# Nanobody designs against Arabidopsis CPL3

The target, from *Arabidopsis thaliana* RNA polymerase II C-terminal domain phosphatase-like 3 (CPL3): FASQKLSLVLDIDHTLLNSAKFNEVESRHEEILRKKEEQDREKPYRHLFRFLHMGMWTKLRPGIWNFLEKASKLYELHLYTMGNKLYATEMAKLLDPKGVLFNGRVISKGDDGDPLDGDERVPKSKDLEGVMGMESSVVIIDDSVRVWPQHKMNLIAVERYLYFPCSRRQFGLLGPSLLEL

The starting binder, a nanobody: EVQLVESGGGLVQPGGSLTLSCAASGFTFSHYWLAWYRQAPGKKRELVAGILSGGSTFYDDSVKGRFTISRDNAKNSVYLQMNSLRAEDTAVYYCARLHTSQGEGYYDVWGQGTLVTVSS

Modelled complex:
């Protein structure tokens, strides 16, 4: 008598959050970030984190906490990243501190492949192998269409979340980042 | 020139211990995450342990409690202390530097590997 739930597959970077290494943040921006982080601690739901153990700033997309709460009632949530298991584990802890949203449904592709094939980077795609449920009952939210060659009908493409200036430069974008506005 | 050079592999009896070392050069070591991987014959390469730039550690469940990763930023080195070794730990062990800009991780630098054989 278990009801069927749709699966929701969520990308992490530039979909739910944006991260920047300490060494990628200029001194003038660091000063702004520290002030914003201090103010953010006063709020009931935090969105800006300075992670000493990772050497990173992480900014959550606005509305993320409400979205995850509501989505967890309608969907079986999965995190799915092209990143490695180390990063995926830390971000899952950040997004699910009580361990009640994803229940181990965290897929990381960054450790796969064979760099000894003479290719130090093998571009990888995502697929729904390892995602529970029928393929037709899966919804995907990702900022990157290119990584889903097989499942475009399931994909809801979202605008990249680019909070830090270094992230905008990585994508070749001009103009100020969200931090700079 | 960016390099990672592993050492410390060898033959050891079950229950024994080894310390692997990975010497890094050519980059700002303290800014990067580092990891140990292993590959046994006929198997895929697997993550064994990782260490973040801030010093926090991660272990695969198969080695947790037996292996310890550490780093010494002054010596540009990462270590893997392996205790209570088992036959299934036999593999070539690789040190890798993670490209961690947004966690879209690929390993952009690998060492040549050091062989660990656990056999009586």
């Amino acid at each position: 008598f278990a009801s069927q739930k749709l699966s929701l597959v969520l990308d992490i970077d530039h979909t739910l959050l944006n991260s920047a290494k300490f060494n990628e943040v200029e001194s003038r921006h660091e000063e702004i970030l520290r002030k914003k982080e201090e103010q953010d601690r006063e709020k009931p739901y935090r969105h800006l984190f300075r992670f000493l153990h990772m050497g990173m700033w992480t900014k959550l997309r606005p509305g993320i906490w409400n979205f995850l709460e509501k989505a967890s009632k309608l969907y079986e949530l999965h995190l799915y990243t092209m990143g490695n298991k180390l990063y995926a584990t830390e971000m899952a802890k950040l997004l699910d501190p009580k361990g009640v949203l994803f229940n181990g449904r965290v897929i990381s592709k960054g450790d796969d492949g064979d760099p000894l094939d003479g290719d130090e980077r093998v571009p990888k795609s995502k697929d729904l192998e390892g995602v529970m449920g029928m393929e037709s009952s899966v919804v995907i939210i990702d900022d990157s269409v290119r990584v889903w060659p097989q499942h475009k009908m399931n994909l809801i493409a979202v605008e990249r979340y680019l909070y830090f200036p270094c992230s905008r430069r990585q994508f070749g974008l001009l103009g100020p980042s969200l931090l700079e506005l | 020139e960016v390099q990672l050079v592993e050492s410390g592999g060898g033959l050891v009896q079950p229950g024994g211990s080894l310390t692997l070392s990975c010497a890094a050069s050519g980059f700002t070591f303290s800014h990067y995450w580092l990891a140990w991987y292993r590959q046994a014959p006929g198997k895929k390469r697997e993550l064994v342990a990782g260490i973040l730039s801030g010093g926090s550690t991660f272990y695969d469940d198969s080695v947790k409690g037996r292996f310890t990763i550490s780093r010494d930023n002054a010596k540009n080195s990462v270590y893997l202390q392996m205790n209570s070794l088992r036959a299934e730990d036999t593999a070539v062990y690789y040190c890798a530097r993670l490209h961690t800009s947004q966690g879209e991780g690929y390993y952009d630098v690998w060492g040549q590997g050091t062989l660990v054989t656990v056999s009586s």

The site combines a hydrophobic patch (target Met54, Met56, Leu86 and Tyr87), polar residues such as Lys21 and Asn84, and an acidic loop around Asp111. The binder's CDR1 and CDR2 loops cover the patch, CDR3 lies by Asn84, and the framework meets the acidic loop. Numbering is sequential along each chain.

All structures and binding outcomes here come from computation, with none measured. Each design alters the template, meaning the best design so far.

## 1. What does alanine in place of His99 do?

Predicted binding is greatly reduced. Binder His99, in CDR3, has no consistent contact with the target, yet with alanine the complex cannot be modelled reliably. The contacts do not explain the loss.

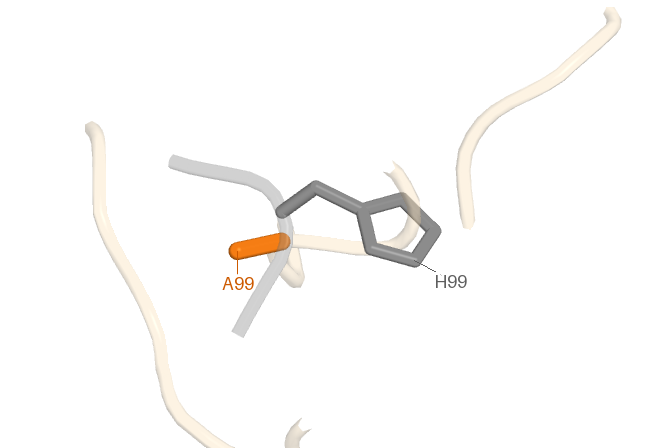
Alanine (orange) in place of binder His99 (gray), with no target residue (blue in other close-ups) near enough to draw. These views use one predicted model apiece and draw its polar contacts as dashes; a bond that most other predictions lack is treated as absent in the text.

## 2. How does glutamine in place of His99 fare?

Predicted binding is essentially unchanged. Glutamine only brushes target Lys21 and Asn84, while contacts elsewhere are both gained and lost. A neutral polar side chain seems an adequate stand-in, but the template keeps histidine.

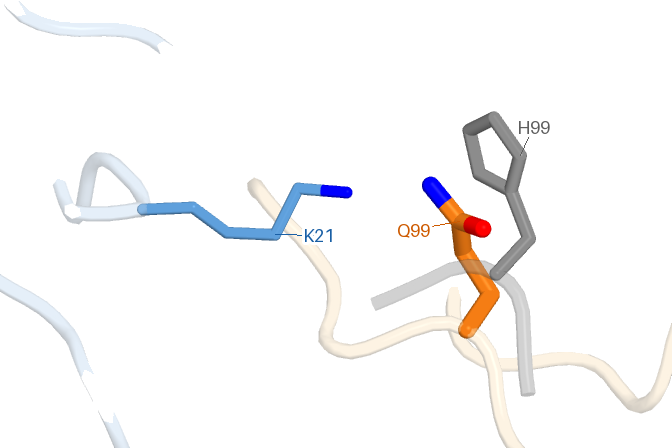
Glutamine in place of binder His99, with target Lys21.

## 3. What about glutamate in place of His99?

Predicted affinity rises sharply, and this design becomes the template. Where histidine had no regular partner, Glu99 forms a salt bridge with target Lys21. Glutamine is nearly the same shape and brings no gain, so the negative charge is the likely cause.

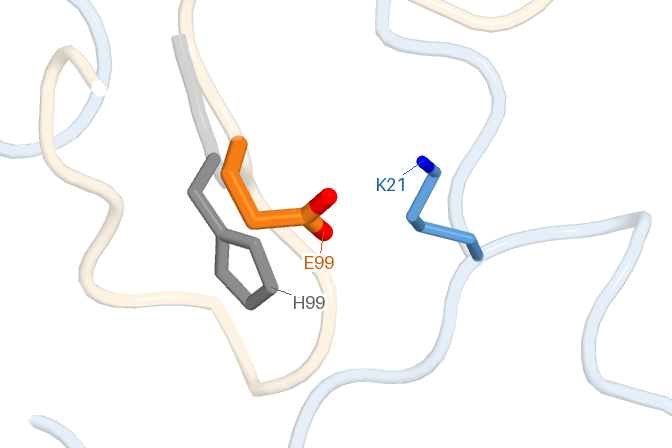
Glutamate in place of binder His99, with target Lys21.

## 4. What happens with leucine in place of both Trp33 and Ser56?

The pair is computed to be strongly unfavorable, leaving no dependable binding geometry. In the template, Trp33 of CDR1 hydrogen-bonds to the backbone of target Met54 and rests against Met54, Leu86 and Tyr87. Ser56 of CDR2 touches target His53. Leucine lacks tryptophan's broad ring and side-chain hydrogen-bond donor, which may matter, but neither swap is tested alone.

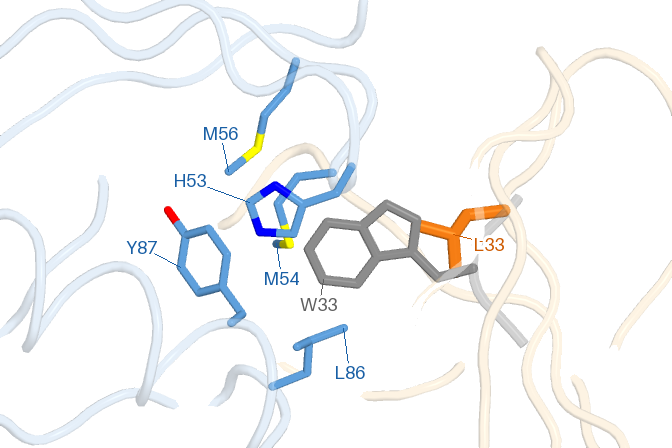
Leucine in place of binder Trp33, with target His53, Met54, Met56, Leu86 and Tyr87.

## 5. What comes of aspartate in place of Leu52 and tyrosine in place of Gln102?

Predicted affinity falls steeply, and the binder's placement becomes uncertain. The template's Leu52, in CDR2, lies against target His53, Met54, Leu86 and Glu90, while its Gln102, in CDR3, hydrogen-bonds to target His14 and Ser167. Aspartate would bring negative charge to hydrophobic and acidic neighbors, and tyrosine may not fit where glutamine does. Either or both could be responsible.

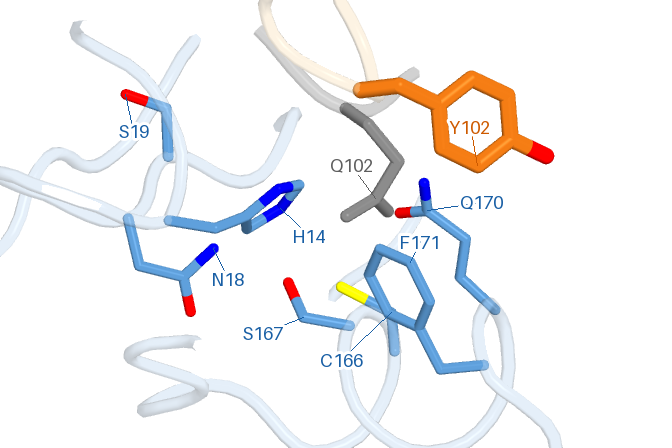
Tyrosine in place of binder Gln102, with target residues including His14, Ser167 and Gln170.

## 6. How do alanine in place of Leu52 and glutamine in place of Gly105 fare?

Predicted binding is much reduced, with no trustworthy model of the complex. Alanine removes most of the side chain that meets the hydrophobic patch. Glutamine adds bulk in CDR3, where Gly105 skims target Met82, Gly83 and Asn84. Lost packing and crowding are both plausible, and this design cannot separate them.

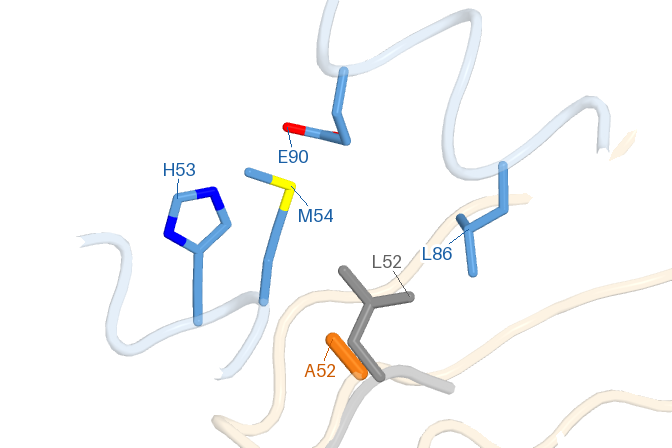
Alanine in place of binder Leu52, with target His53, Met54, Leu86 and Glu90.

## 7. What does asparagine in place of Gly50 do?

The swap is computed to be highly unfavorable. Gly50 of CDR2 just grazes target Leu86 in the template, and with asparagine no convincing bound arrangement emerges. There may be too little room here for a side chain.

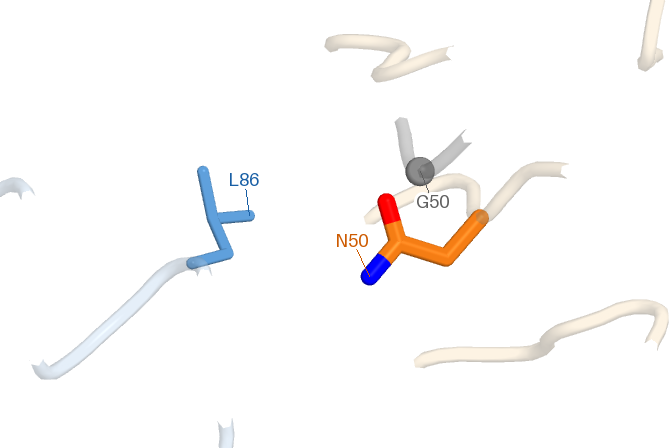
Asparagine in place of binder Gly50, with target Leu86.

## 8. What about phenylalanine in place of Leu52 and tryptophan in place of Phe58?

Predicted binding is improved, and both swaps enter the template. These CDR2 positions keep their target partners: His53, Met54, Leu86 and Glu90 for Phe52, and Lys85 and Leu86 for Trp58. Binder Trp33 also picks up contact with target Met56. The larger aromatic side chains probably cover the same surface more fully, though the credit belongs to the pair.

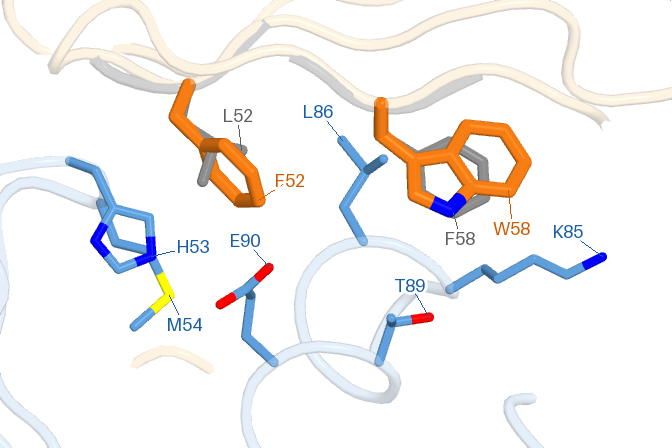
Phenylalanine and tryptophan in place of binder Leu52 and Phe58, with target His53, Met54, Lys85, Leu86, Thr89 and Glu90.

## 9. What happens with phenylalanine in place of Gly50?

Predicted affinity falls a long way, and the binder cannot be placed with confidence. A ring might suit target Leu86 chemically, but it probably cannot fit into the space that glycine leaves.

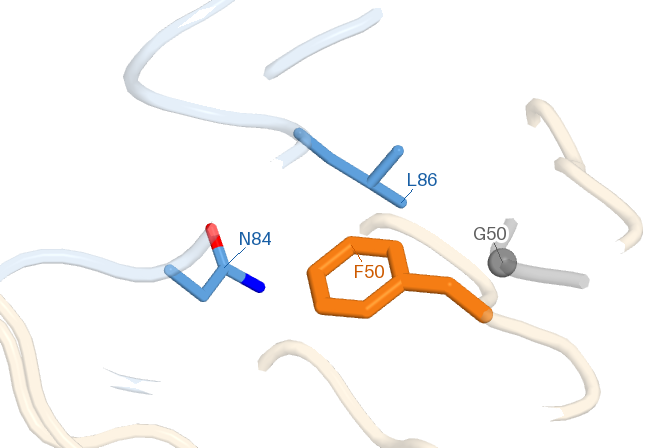
Phenylalanine in place of binder Gly50, with target Asn84 and Leu86.

## 10. And serine in place of Gly50?

Predicted binding is again greatly reduced. Serine sits against target Leu86, but binder Trp33 loses its packing with target Met54, binder Phe52 parts from target Glu90, and binder Ser53 loses its hydrogen bond to the Met54 backbone. New contacts between binder Arg45 and the acidic loop do not compensate. Even a small side chain appears to disturb how the binder sits on the patch.

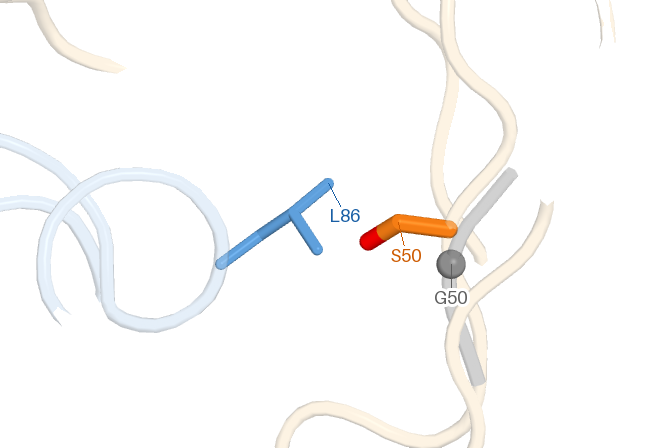
Serine in place of binder Gly50, with target Leu86.

## 11. What does serine in place of Tyr107 do?

Predicted affinity rises, and the template takes on Ser107. The CDR3 tyrosine leaned on target Asn84, whereas serine only lightly touches target Gly110. In the framework, Arg45 gains a hydrogen bond to the backbone of target Asp111 and contact with Gly113, and binder Leu47 also reaches Asp111. Binder Gln102 loses contact with target Cys166 and Ser167. Removing the ring may let the acidic loop settle against the framework.

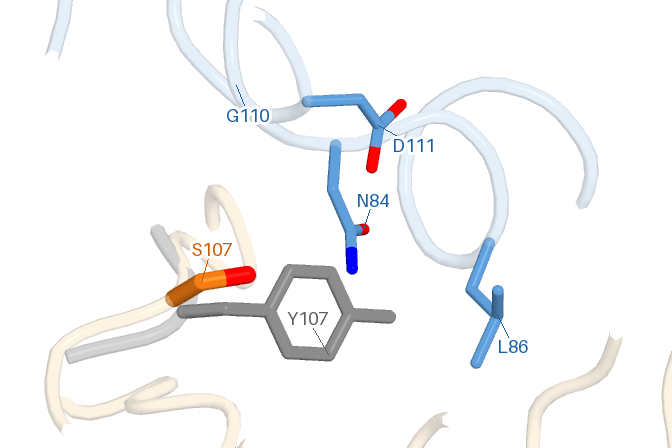
Serine in place of binder Tyr107, with target Asn84, Leu86, Gly110 and Asp111.

## 12. How does aspartate in place of Glu99 fare?

Predicted binding is about the same, so Glu99 stays. The shorter acid keeps the salt bridge to target Lys21 and avoids glutamate's closeness to the like-charged target Glu24. Binder Lys44 also gains a salt bridge to target Asp112, without net benefit. Charge seems to count for more than exact length at position 99.

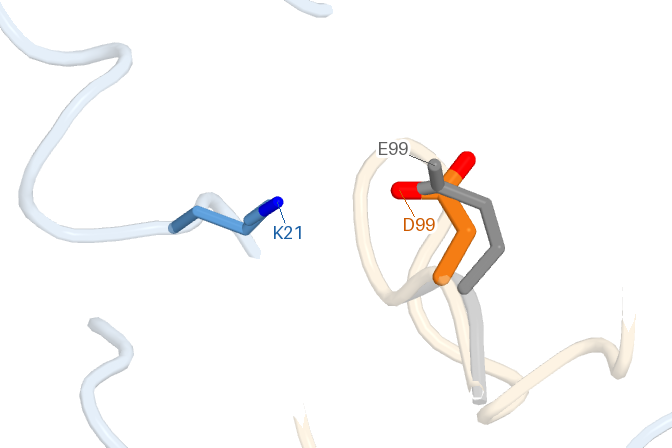
Aspartate in place of binder Glu99, with target Lys21.

## 13. What comes of glycine in place of Glu104?

The swap is computed to be roughly neutral and is not carried forward. This CDR3 position hydrogen-bonds to target Asp13 and Asn84 through its backbone, and glycine keeps both bonds. Packing against target Gly83 disappears, but so does a negative charge near Asp13, and the two effects may cancel.

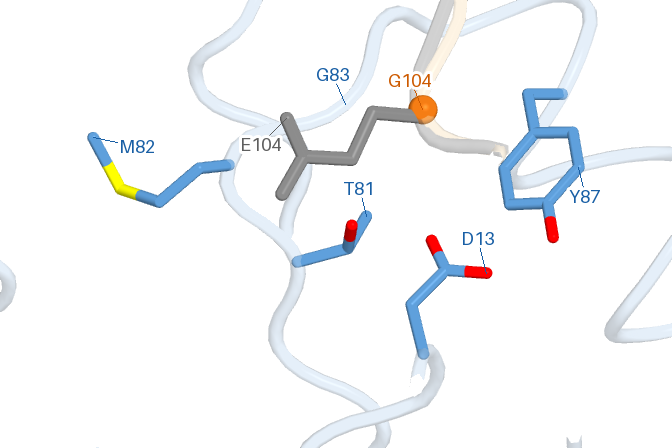
Glycine in place of binder Glu104, with target Asp13, Thr81, Met82, Gly83 and Tyr87.

## 14. What happens with serine in place of Gly105?

Predicted binding is reduced, and the template keeps glycine. Serine still hydrogen-bonds to target Asn84 through its backbone and adds packing against Asn84 and Tyr87. However, binder Thr100 loses contact with target Met56, as does binder Glu104 with target Gly83. The added side chain may shift CDR3 at a cost that new hydrogen bonds from binder Gln102 do not repay.

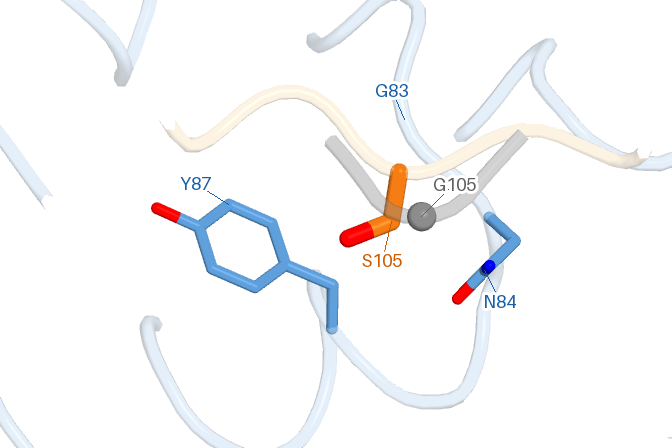
Serine in place of binder Gly105, with target Gly83, Asn84 and Tyr87.

## Which design ranks highest?

Design 11 does, with predicted binding far above that of the start. It carries glutamate in place of His99, phenylalanine in place of Leu52, tryptophan in place of Phe58 and serine in place of Tyr107.

Its sequence: EVQLVESGGGLVQPGGSLTLSCAASGFTFSHYWLAWYRQAPGKKRELVAGIFSGGSTWYDDSVKGRFTISRDNAKNSVYLQMNSLRAEDTAVYYCARLETSQGEGYSDVWGQGTLVTVSS

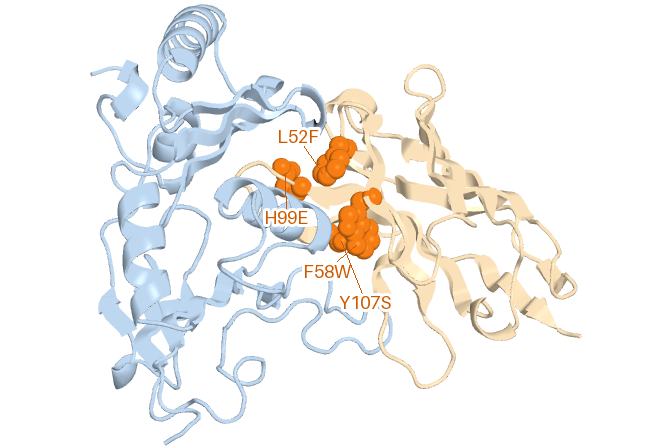
The final complex, with the target pale blue, the binder pale orange and the side chains that differ from the start as orange spheres.

## What does this target want from a binder?

The predictions favor aromatic side chains at binder positions 33, 52 and 58, over the patch around target Met54 and Leu86, although each is varied only in paired swaps. They favor an acid of either length at 99, facing target Lys21. At 107 they prefer serine to tyrosine, with framework Tyr37, Arg45 and Leu47 engaging the target's acidic loop. Binder positions 104 and 105 hold target Asn84 through their backbones, and the side chain at 104 appears dispensable.

The predictions disfavor alanine at 99, serine at 105, and the paired swaps that shrink position 33 or 52. They also strongly disfavor every replacement tried for binder Gly50, a position that makes little contact but seems to need the smallest residue.